Design review of an antibody Fv against an Enterococcus DUF3343 domain-containing protein

The starting design was an antibody Fv whose loops lay across strands, helices and loops of a DUF3343 domain-containing protein from Enterococcus. None of these binders was made or tested; all structures and binding effects were predicted.

Starting design: VH: EVQLVQSGAEVKKPGASVKVSCKASGYTFTDYIMHWVRQAPGQGLEWIGYIDPVDGSTTYRRKFQGRVTMTADTSTSTVYMELSSLRSEDTAVYYCARGEDFSYYATYWGQGTLVTVSS VL: DVQVTQSPSSLSASVGDRVTITCRSSQSHSYLSGGNDLSWYLHKPGKAPQLLIYEASKRASGVPDRFSGSGSGTDFTLTISSLQPEDFATYYCQQYYNYRWTFGQGTKVEIK

Target: MQTYGVALFYSTREAMKAEEIAKEAQLAVRIIPTPEKIHASCGFSLKYPLKEEEALMSLLTAAEIASEGFYHAAQEGLKTNYILVQKG

Here is the predicted structure of the unmutated complex.
């Protein structure tokens, strides 16, 4: 079972900027297609390690990047469940 | 079950190019970054770089920059590594490896592909 | 340009011995979680590398408890508490830094 975070953004531009800032801060993040089970304004989201969630949130706030929300994912094989943990 | 199956052994002359394939199965191909690692005879493991199949983005170790090209074909769940301007020092077993937990490490490896460069 | 150095380069040991291998990074690692993204692999000729330890001290699935890892910052240790016949192999540490992997040069463990 794999667990991770998914950060949502209002636009592709904001998602890409969030990735840039997170990588500059040495956070291990990945742009992914927004999961079909998650309703979002943008087709791309940021996958991040849960152990670095607080750091990612702080970076986004400092850079004034508005998130649309944060989900926790639990993946077992081909099945993934998502839980909303913070709405933007 | 997760499997990474690589193409067969290659024999090349100096100056040629080689393209090694790695076909993935048993998981969602675009969920994981793929790394390439080689081991020359009598030497240790050497990281070459990675490709992210989501968008085709790549990062290469500096020593290979300009000689290596990695590509991904999502329709066949296959990554490729092409190494050009081959030298005898490029003789090695080449491995693909699936990055786990944001590419910190790998649990699944291909079986290895021997590339021999000899004149 | 992270460099990772293992010690020793090789060793000879008997079944039942305690084996210790060290790995030193040229640069300190700083992760917000305080965790360490250093891993250990076992590699035998003709086979793919096998993950033993991740995050410096966590055993991969199916790895016997005689394998343990420790360390932080720049200094890391793999310990085999009681060497078994199947454990002679070459061991590599691998450091993650900003999406890049750096392997140590390897430690060959030979049975006397």
């Amino acid at each position: 079972m794999q667990t991770y975070g998914v950060a949502l953004f209002y636009s592709t531009r904001e998602a890409m900027k969030a990735e840039e800032i997170a990588k500059e801060a040495q956070l291990a993040v990945r742009i992914i297609p927004t999961p079909e089970k998650i309703h979002a304004s943008c087709g791309f989201s940021l996958k991040y390690p849960l152990k670095e969630e607080e750091a990612l949130m702080s970076l986004l706030t400092a850079a004034e990047i508005a998130s649309e929300g944060f989900y926790h994912a639990a993946q077992e094989g081909l099945k993934t469940n998502y839980i909303l943990v913070q709405k933007g | 079950e997760v499997q990474l199956v690589q193409s067969g052994a290659e024999v090349k002359k100096p100056g040629a190019s080689v393209k090694v394939s790695c076909k993935a199965s048993g998981y969602t191909f675009t969920d994981y970054i793929m790394h390439w690692v080689r081991q020359a005879p009598g030497q240790g493991l050497e990281w070459i770089g990675y490709i992210d199949p989501v968008d085709g983005s790549t990062t290469y170790r500096r020593k290979f920059q300009g000689r290596v090209t990695m590509t991904a074909d999502t329709s066949t769940s296959t990554v490729y590594m092409e190494l050009s301007s081959l030298r005898s020092e490029d003789t090695a077993v080449y491995y693909c490896a699936r990055g786990e937990d944001f590419s910190y490490y790998a649990t699944y490896w291909g079986q290895g592909t021997l590339v021999t460069v000899s004149s | 340009d992270v460099q990772v150095t293992q010690s020793p380069s090789s060793l000879s040991a008997s079944v039942g011995d305690r084996v210790t291998i060290t790995c030193r990074s040229s640069q300190s690692h700083s992760y917000l979680s305080g965790g360490n993204d250093l891993s250990w692999y076992l590699h035998k000729p003709g086979k793919a590398p096998q993950l033993l330890i991740y995050e410096a001290s966590k055993r991969a699935s199916g790895v016997p408890d005689r394998f343990s890892g420790s360390g932080s910052g720049t200094d890391f240790t793999l310990t085999i508490s009681s060497l078994q016949p199947e454990d002679f192999a070459t061991y590599y540490c691998q450091q993650y830094y900003n999406y890049r992997w750096t392997f140590g040069q390897g430690t060959k463990v030979e049975i006397k």

Numbering is sequential along each chain. H: and L: mark the binder's heavy and light chains, and unprefixed residues belong to the target.

At the start, H:Asp52 formed a salt bridge with Arg30, H:Ile33 rested against that arginine, and the backbones of H:Thr30 and H:Asp31 hydrogen-bonded to it. H:Phe102 sat among Tyr4, Ala28, Lys47, Tyr48 and Pro49. L:Tyr99 hydrogen-bonded to the backbone of Leu27 and Val29, while L:Asp37 and L:Glu55 paired with Lys51.

Step 1. H:Asp52→Trp, L:Ser33→Gln and L:Asn98→Leu replaced Arg30's salt-bridge partner, a serine grazing Lys51 and an asparagine grazing Lys23 and Gln26. Our calculations indicated that these swaps disfavored complex formation relative to the start. The variant could not be placed reliably. Losing the charge pair was a plausible cause, though it was not isolated.

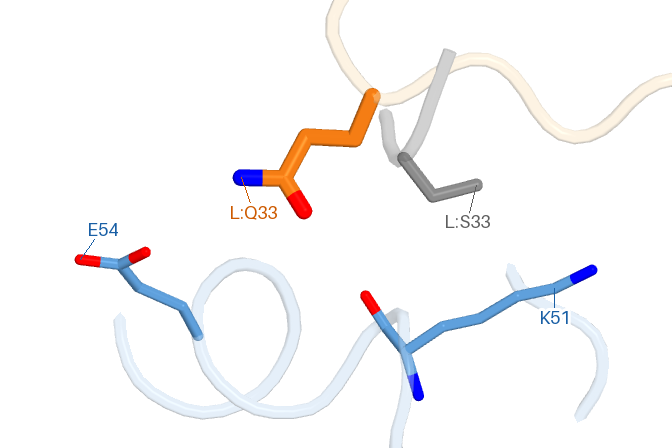
L:Ser33→Gln overlaid on the earlier pose near Lys51 and Glu54, with the old side chain gray, the new one orange and target residues blue. Dashes in these pictures mark polar contacts in a single prediction; some don't hold up in repeat predictions, and the text doesn't count them.

Step 2. H:Val54→Asp and L:Tyr97→Trp changed a valine that brushed Arg30 and Ile31 and a tyrosine that lay against Gln26. The pair made predicted binding weaker. No dependable structure emerged to show whether the added charge or the larger ring was responsible.

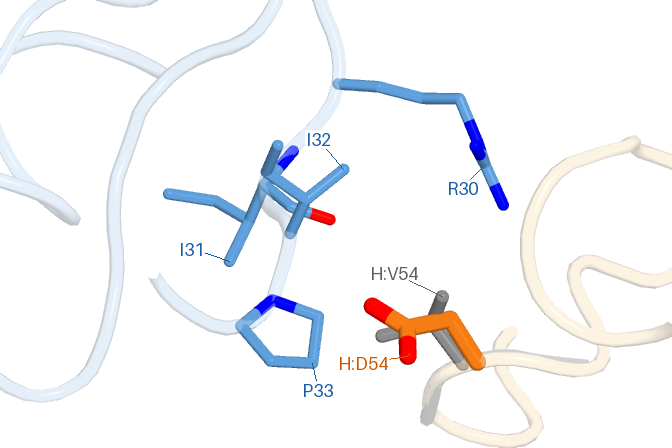
H:Val54→Asp overlaid on the earlier pose, with Arg30, Ile31, Ile32 and Pro33.

Step 3. H:Asp52→Glu lengthened the acid paired with Arg30, H:Tyr104→Met removed a ring from Ala28 and Lys51, and L:Tyr97→Pro removed another from Gln26. This binder underperformed the running best, still the start, in modelled binding. Its placement was uncertain. Keeping a negative charge for Arg30 was evidently not enough in this combination.

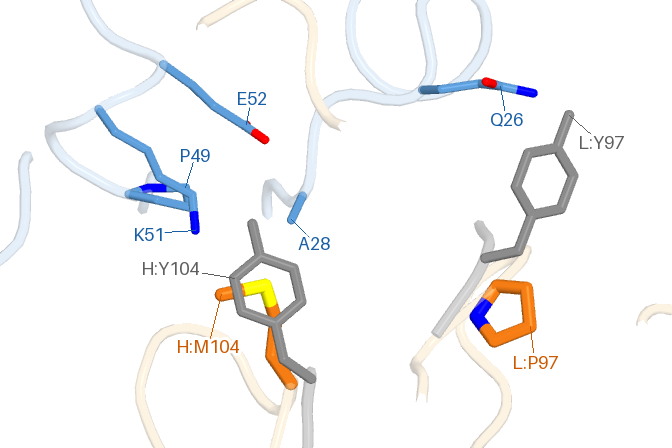
H:Tyr104→Met and L:Tyr97→Pro, with Gln26, Ala28, Pro49, Lys51 and Glu52.

Step 4. The binder was changed by L:Tyr31→Arg and L:Gly35→Asp, at positions with no lasting target contact. Predicted binding improved, and this became the running best. L:Arg31 leaned on Gln26, and L:Asp35 packed against Lys51 and formed a salt bridge with it, while H:Tyr104 let go of Ala28 and Lys51. The new light-chain contacts probably outweighed that loss, although neither swap could be credited alone.

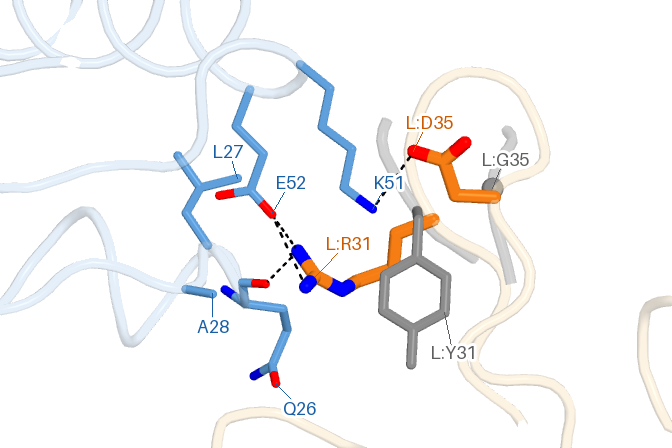
L:Tyr31→Arg and L:Gly35→Asp, with Gln26, Leu27, Ala28, Lys51 and Glu52.

Step 5. H:Tyr32→Asn replaced a tyrosine that touched and hydrogen-bonded to Gln2, and H:Tyr105→Ala trimmed one with no regular target partner. The calculations indicated that the pair disfavored the complex compared with the running best. No trustworthy binding mode was found. H:Tyr105 may have supported its loop's shape, but the contacts could not establish that.

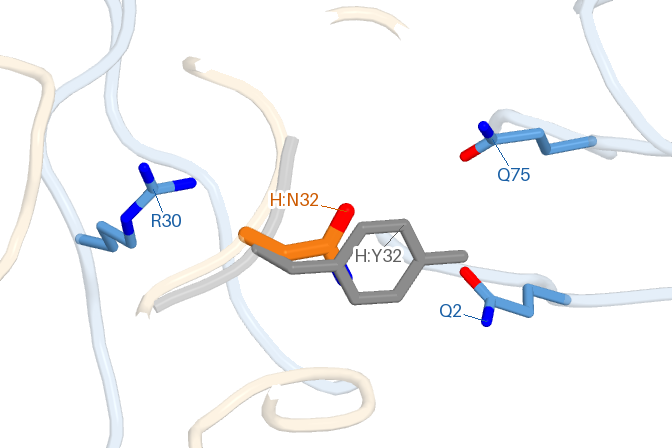
H:Tyr32→Asn, with Gln2, Arg30 and Gln75.

Step 6. H:Asp55→Thr and L:Asp37→Phe removed two acids, the first without a stable contact and the second by then only skimming Lys51. Together they made computed binding stronger, and both were carried forward. H:Thr55 settled on Ile31, while L:Phe37 found no steady partner. Elsewhere H:Val54 gained packing on Phe44, L:Asn98 on Gln26 and L:Tyr99 on Lys23, though L:Tyr97 lost its hold on Gln26. Threonine, uncharged and carrying a methyl group, probably suited the nonpolar surface at Ile31 better than aspartate had.

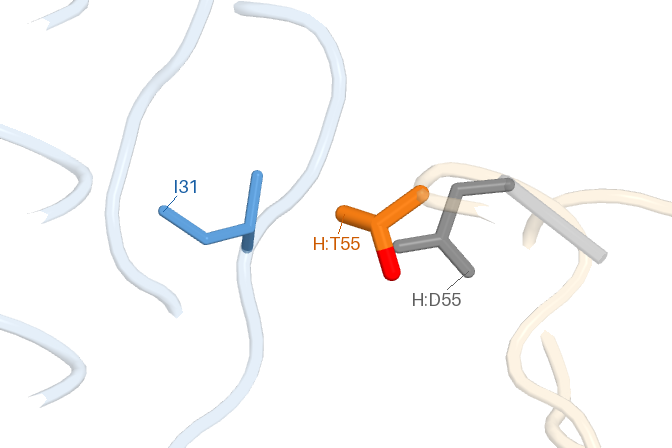
H:Asp55→Thr beside Ile31.

Step 7. H:Tyr32→Trp enlarged a residue now only just reaching Gln2 and Arg30, and H:Tyr104→Val shortened one that again rested on Ala28. This variant fell far short of the running best in predicted binding. With no reliable geometry, crowding by the indole and lost packing at Ala28 remained guesses.

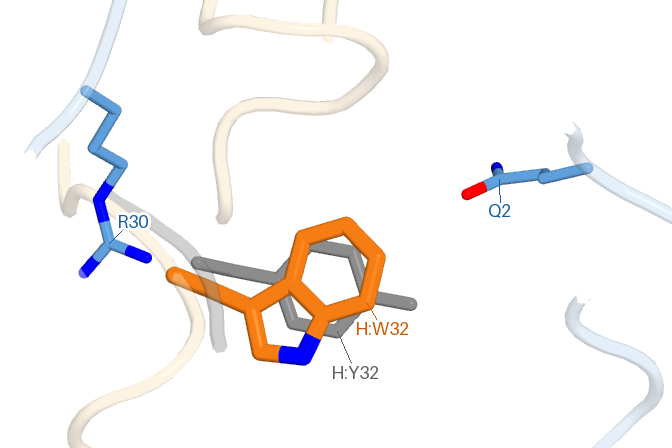
H:Tyr32→Trp, with Gln2 and Arg30.

Step 8. The binder took L:Arg31→Ile, where the arginine lightly touched Gln26 and Leu27, and L:Asn98→Glu, where the asparagine lay on Gln26. A large impairment of modelled binding followed. L:Ile31 held no persistent contact, L:Glu98 merely grazed Lys23 and Gln26, and H:Val54 came off Phe44. The shift toward negative charge may have been unwelcome near Glu52.

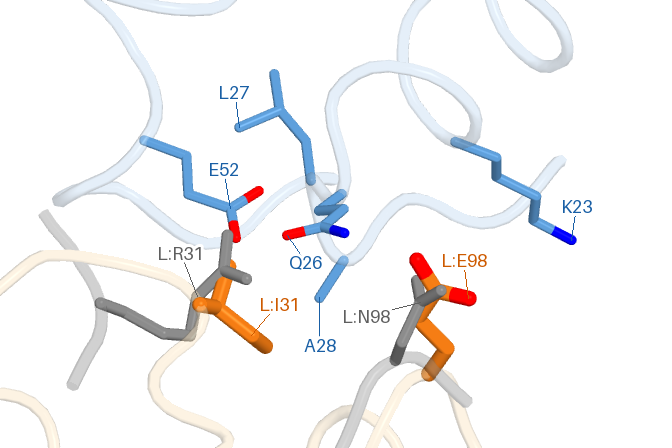
L:Arg31→Ile and L:Asn98→Glu, with Lys23, Gln26, Leu27, Ala28 and Glu52.

Step 9. H:Asp52→Gln neutralized the acid paired with Arg30, and L:Asn98→Leu replaced the amide resting on Gln26. Our calculations indicated that these swaps strongly disfavored complex formation. The variant had no well-defined placement. Glutamine's inability to form a salt bridge was a likely contributor.

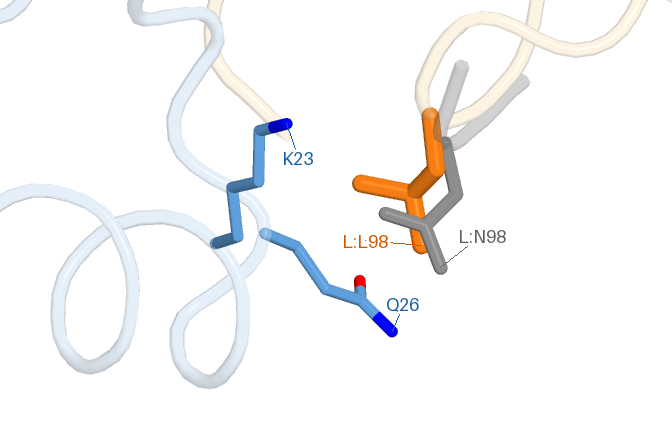
L:Asn98→Leu overlaid on the earlier pose, with Lys23 and Gln26.

Step 10. H:Asp52→Asn kept the shape of Arg30's partner without its charge, while H:Tyr104→Leu replaced the ring on Ala28. They made predicted binding much weaker, and the complex could not be modelled with confidence. This again suggested a need for aspartate, although the missing tyrosine could also have mattered.

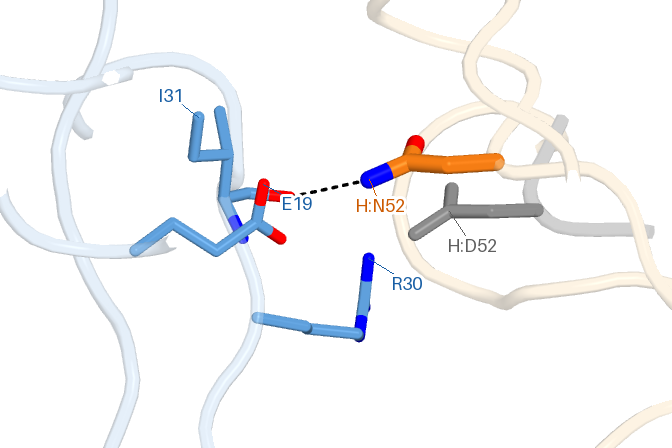
H:Asp52→Asn, with Glu19, Arg30 and Ile31.

Step 11. H:Ile33→Trp and H:Asp52→Trp put indoles in place of the isoleucine packed against Arg30 and the acid paired with it. This binder underperformed the running best by a wide margin in computed binding. No convincing pose was found; two bulky rings probably crowded the arginine while leaving its charge unpaired.

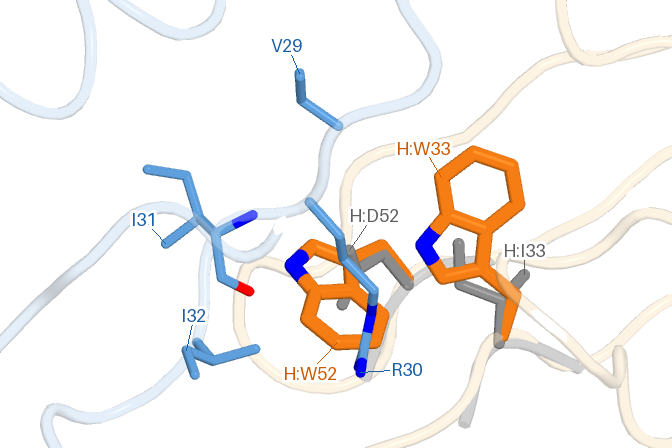
H:Asp52→Trp and H:Ile33→Trp overlaid on the earlier pose, with Val29, Arg30, Ile31 and Ile32.

Step 12. The swaps were H:Phe102→Glu, at the ring among Tyr4, Ala28, Lys47, Tyr48 and Pro49, and L:Tyr99→Val, at the tyrosine that lay on Lys23 and Leu27 and bonded to the backbone of Leu27 and Val29. What followed was a steep fall in predicted binding. The new contacts were uncertain, but a charge likely fitted the largely nonpolar patch poorly, and valine had no hydroxyl to offer the backbone.

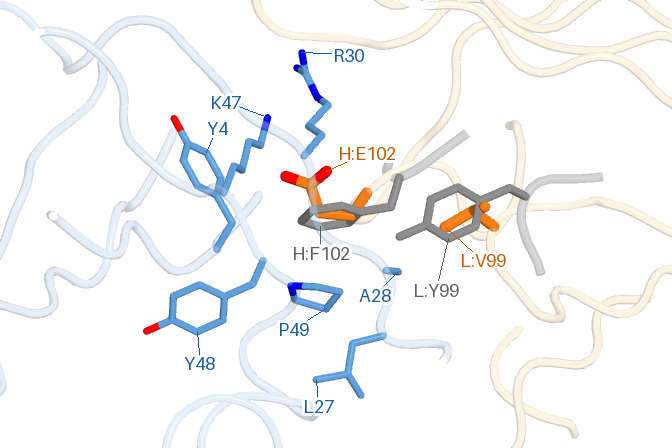
H:Phe102→Glu and L:Tyr99→Val, with Tyr4, Leu27, Ala28, Arg30, Lys47, Tyr48 and Pro49.

Step 13. H:Tyr32→Asn, H:Ile33→Asp and L:His29→Leu replaced a tyrosine skimming Gln2 and Arg30, the isoleucine against Arg30, and a histidine with no consistent target contact. The calculations indicated that the trio favored complex formation, and the variant became the running best. H:Asp33 gave Arg30 another salt bridge and the backbone of H:Asn32 hydrogen-bonded to it, while L:Leu29 stayed unengaged. H:Tyr50 gained a hydrogen bond to Lys23, H:Thr55 reached Met16, H:Phe102 traded Tyr4 for Val29, and L:Asn98 lost its packing on Gln26. Fuller pairing of the arginine seemed the likeliest reason, though no swap was isolated. H:Tyr32→Asn had also appeared in step 5, so it was apparently acceptable in different company.

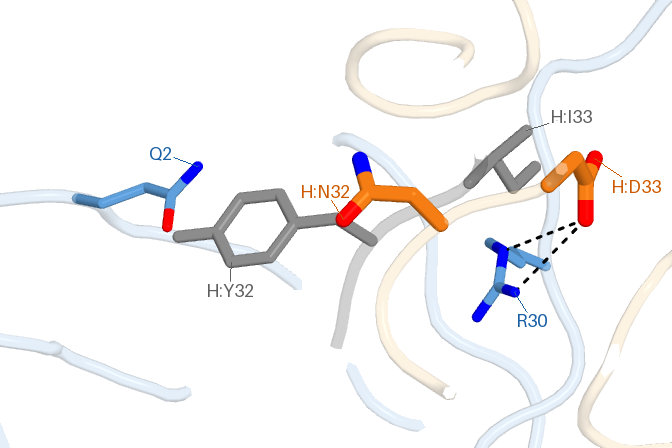
H:Tyr32→Asn and H:Ile33→Asp, with Gln2 and Arg30.

Step 14. H:Asn32→Asp and H:Asp33→Gly moved the acid back one position, changing residues that held Arg30 through a backbone hydrogen bond and a salt bridge, respectively. This made modelled binding far weaker. Both new residues only brushed Arg30, and the hydrogen bonds from H:Tyr50 to Lys23 and from L:Tyr99 to Val29 disappeared. The acid's exact position appeared to matter more than the loop's net charge.

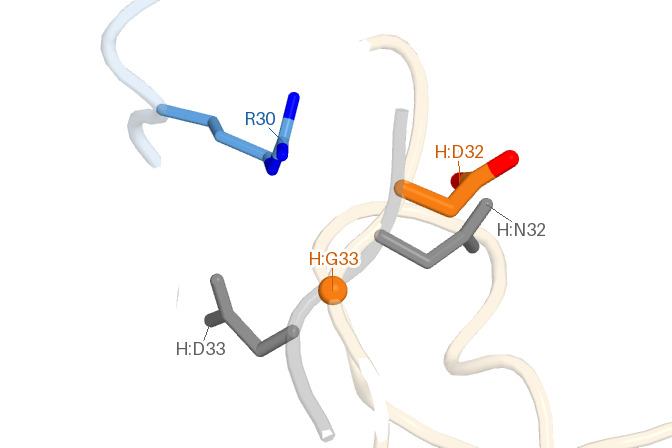
H:Asn32→Asp and H:Asp33→Gly beside Arg30.

Step 15. L:Ser33→Leu enlarged the serine grazing Lys51, and L:Tyr97→Pro replaced a ring that had returned to Gln26. This binder trailed far behind the running best in predicted binding. L:Leu33 packed against Lys51 and L:Asn98 gained a hydrogen bond to Gln26, but L:Pro97 kept no stable contact. Losing the ring, or constraining the loop with proline, probably cost more than those additions returned.

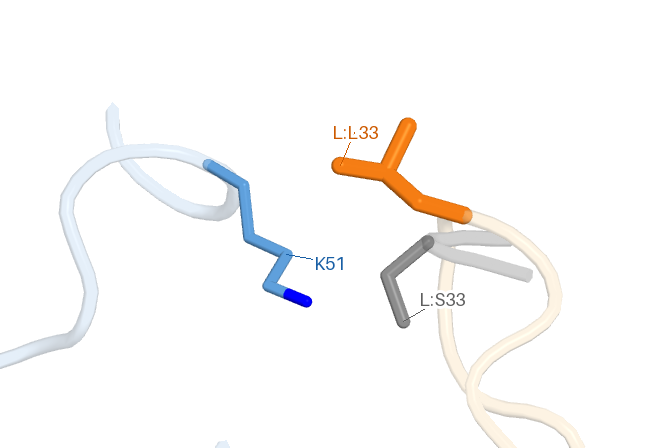
L:Ser33→Leu beside Lys51.

The best design overall came from step 13 and was predicted to bind far better than the start, with a confidently modelled interface. It carried H:Tyr32→Asn, H:Ile33→Asp, H:Asp55→Thr, L:His29→Leu, L:Tyr31→Arg, L:Gly35→Asp and L:Asp37→Phe.

Final design: VH: EVQLVQSGAEVKKPGASVKVSCKASGYTFTDNDMHWVRQAPGQGLEWIGYIDPVTGSTTYRRKFQGRVTMTADTSTSTVYMELSSLRSEDTAVYYCARGEDFSYYATYWGQGTLVTVSS VL: DVQVTQSPSSLSASVGDRVTITCRSSQSLSRLSGDNFLSWYLHKPGKAPQLLIYEASKRASGVPDRFSGSGSGTDFTLTISSLQPEDFATYYCQQYYNYRWTFGQGTKVEIK

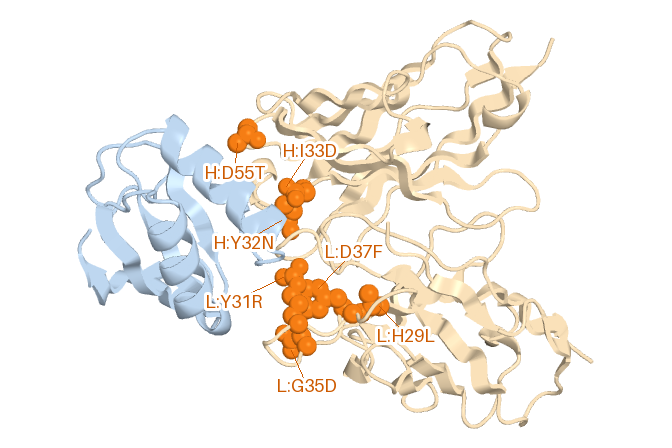
The whole final complex, with the target pale blue, the binder pale orange and side chains that differ from the start as orange spheres.

The predictions favored a binder built around Arg30, with short acids at H:33 and H:52 and backbone hydrogen bonds from H:30 to H:32. Every variant that replaced H:Asp52 fared worse, even though that acid ended up near the like charge of Glu19. Beside this charged center they favored uncharged packing: H:Phe102 against Ala28, Val29 and Lys47 to Pro49, H:Val54 on Pro33 and Phe44, and H:Thr55 on Met16 and Ile31. On the light chain they favored complementary charges, L:Arg31 for Glu52 and L:Asp35 for Lys51, with L:Tyr99 bonding to the target backbone.

The changes to avoid, by the same predictions, were neutralizing or shifting the acids at Arg30, placing tryptophans around it, and giving up the aromatic rings at H:102, H:104, L:97 or L:99. Because swaps always came in groups, each single-position preference remained an inference.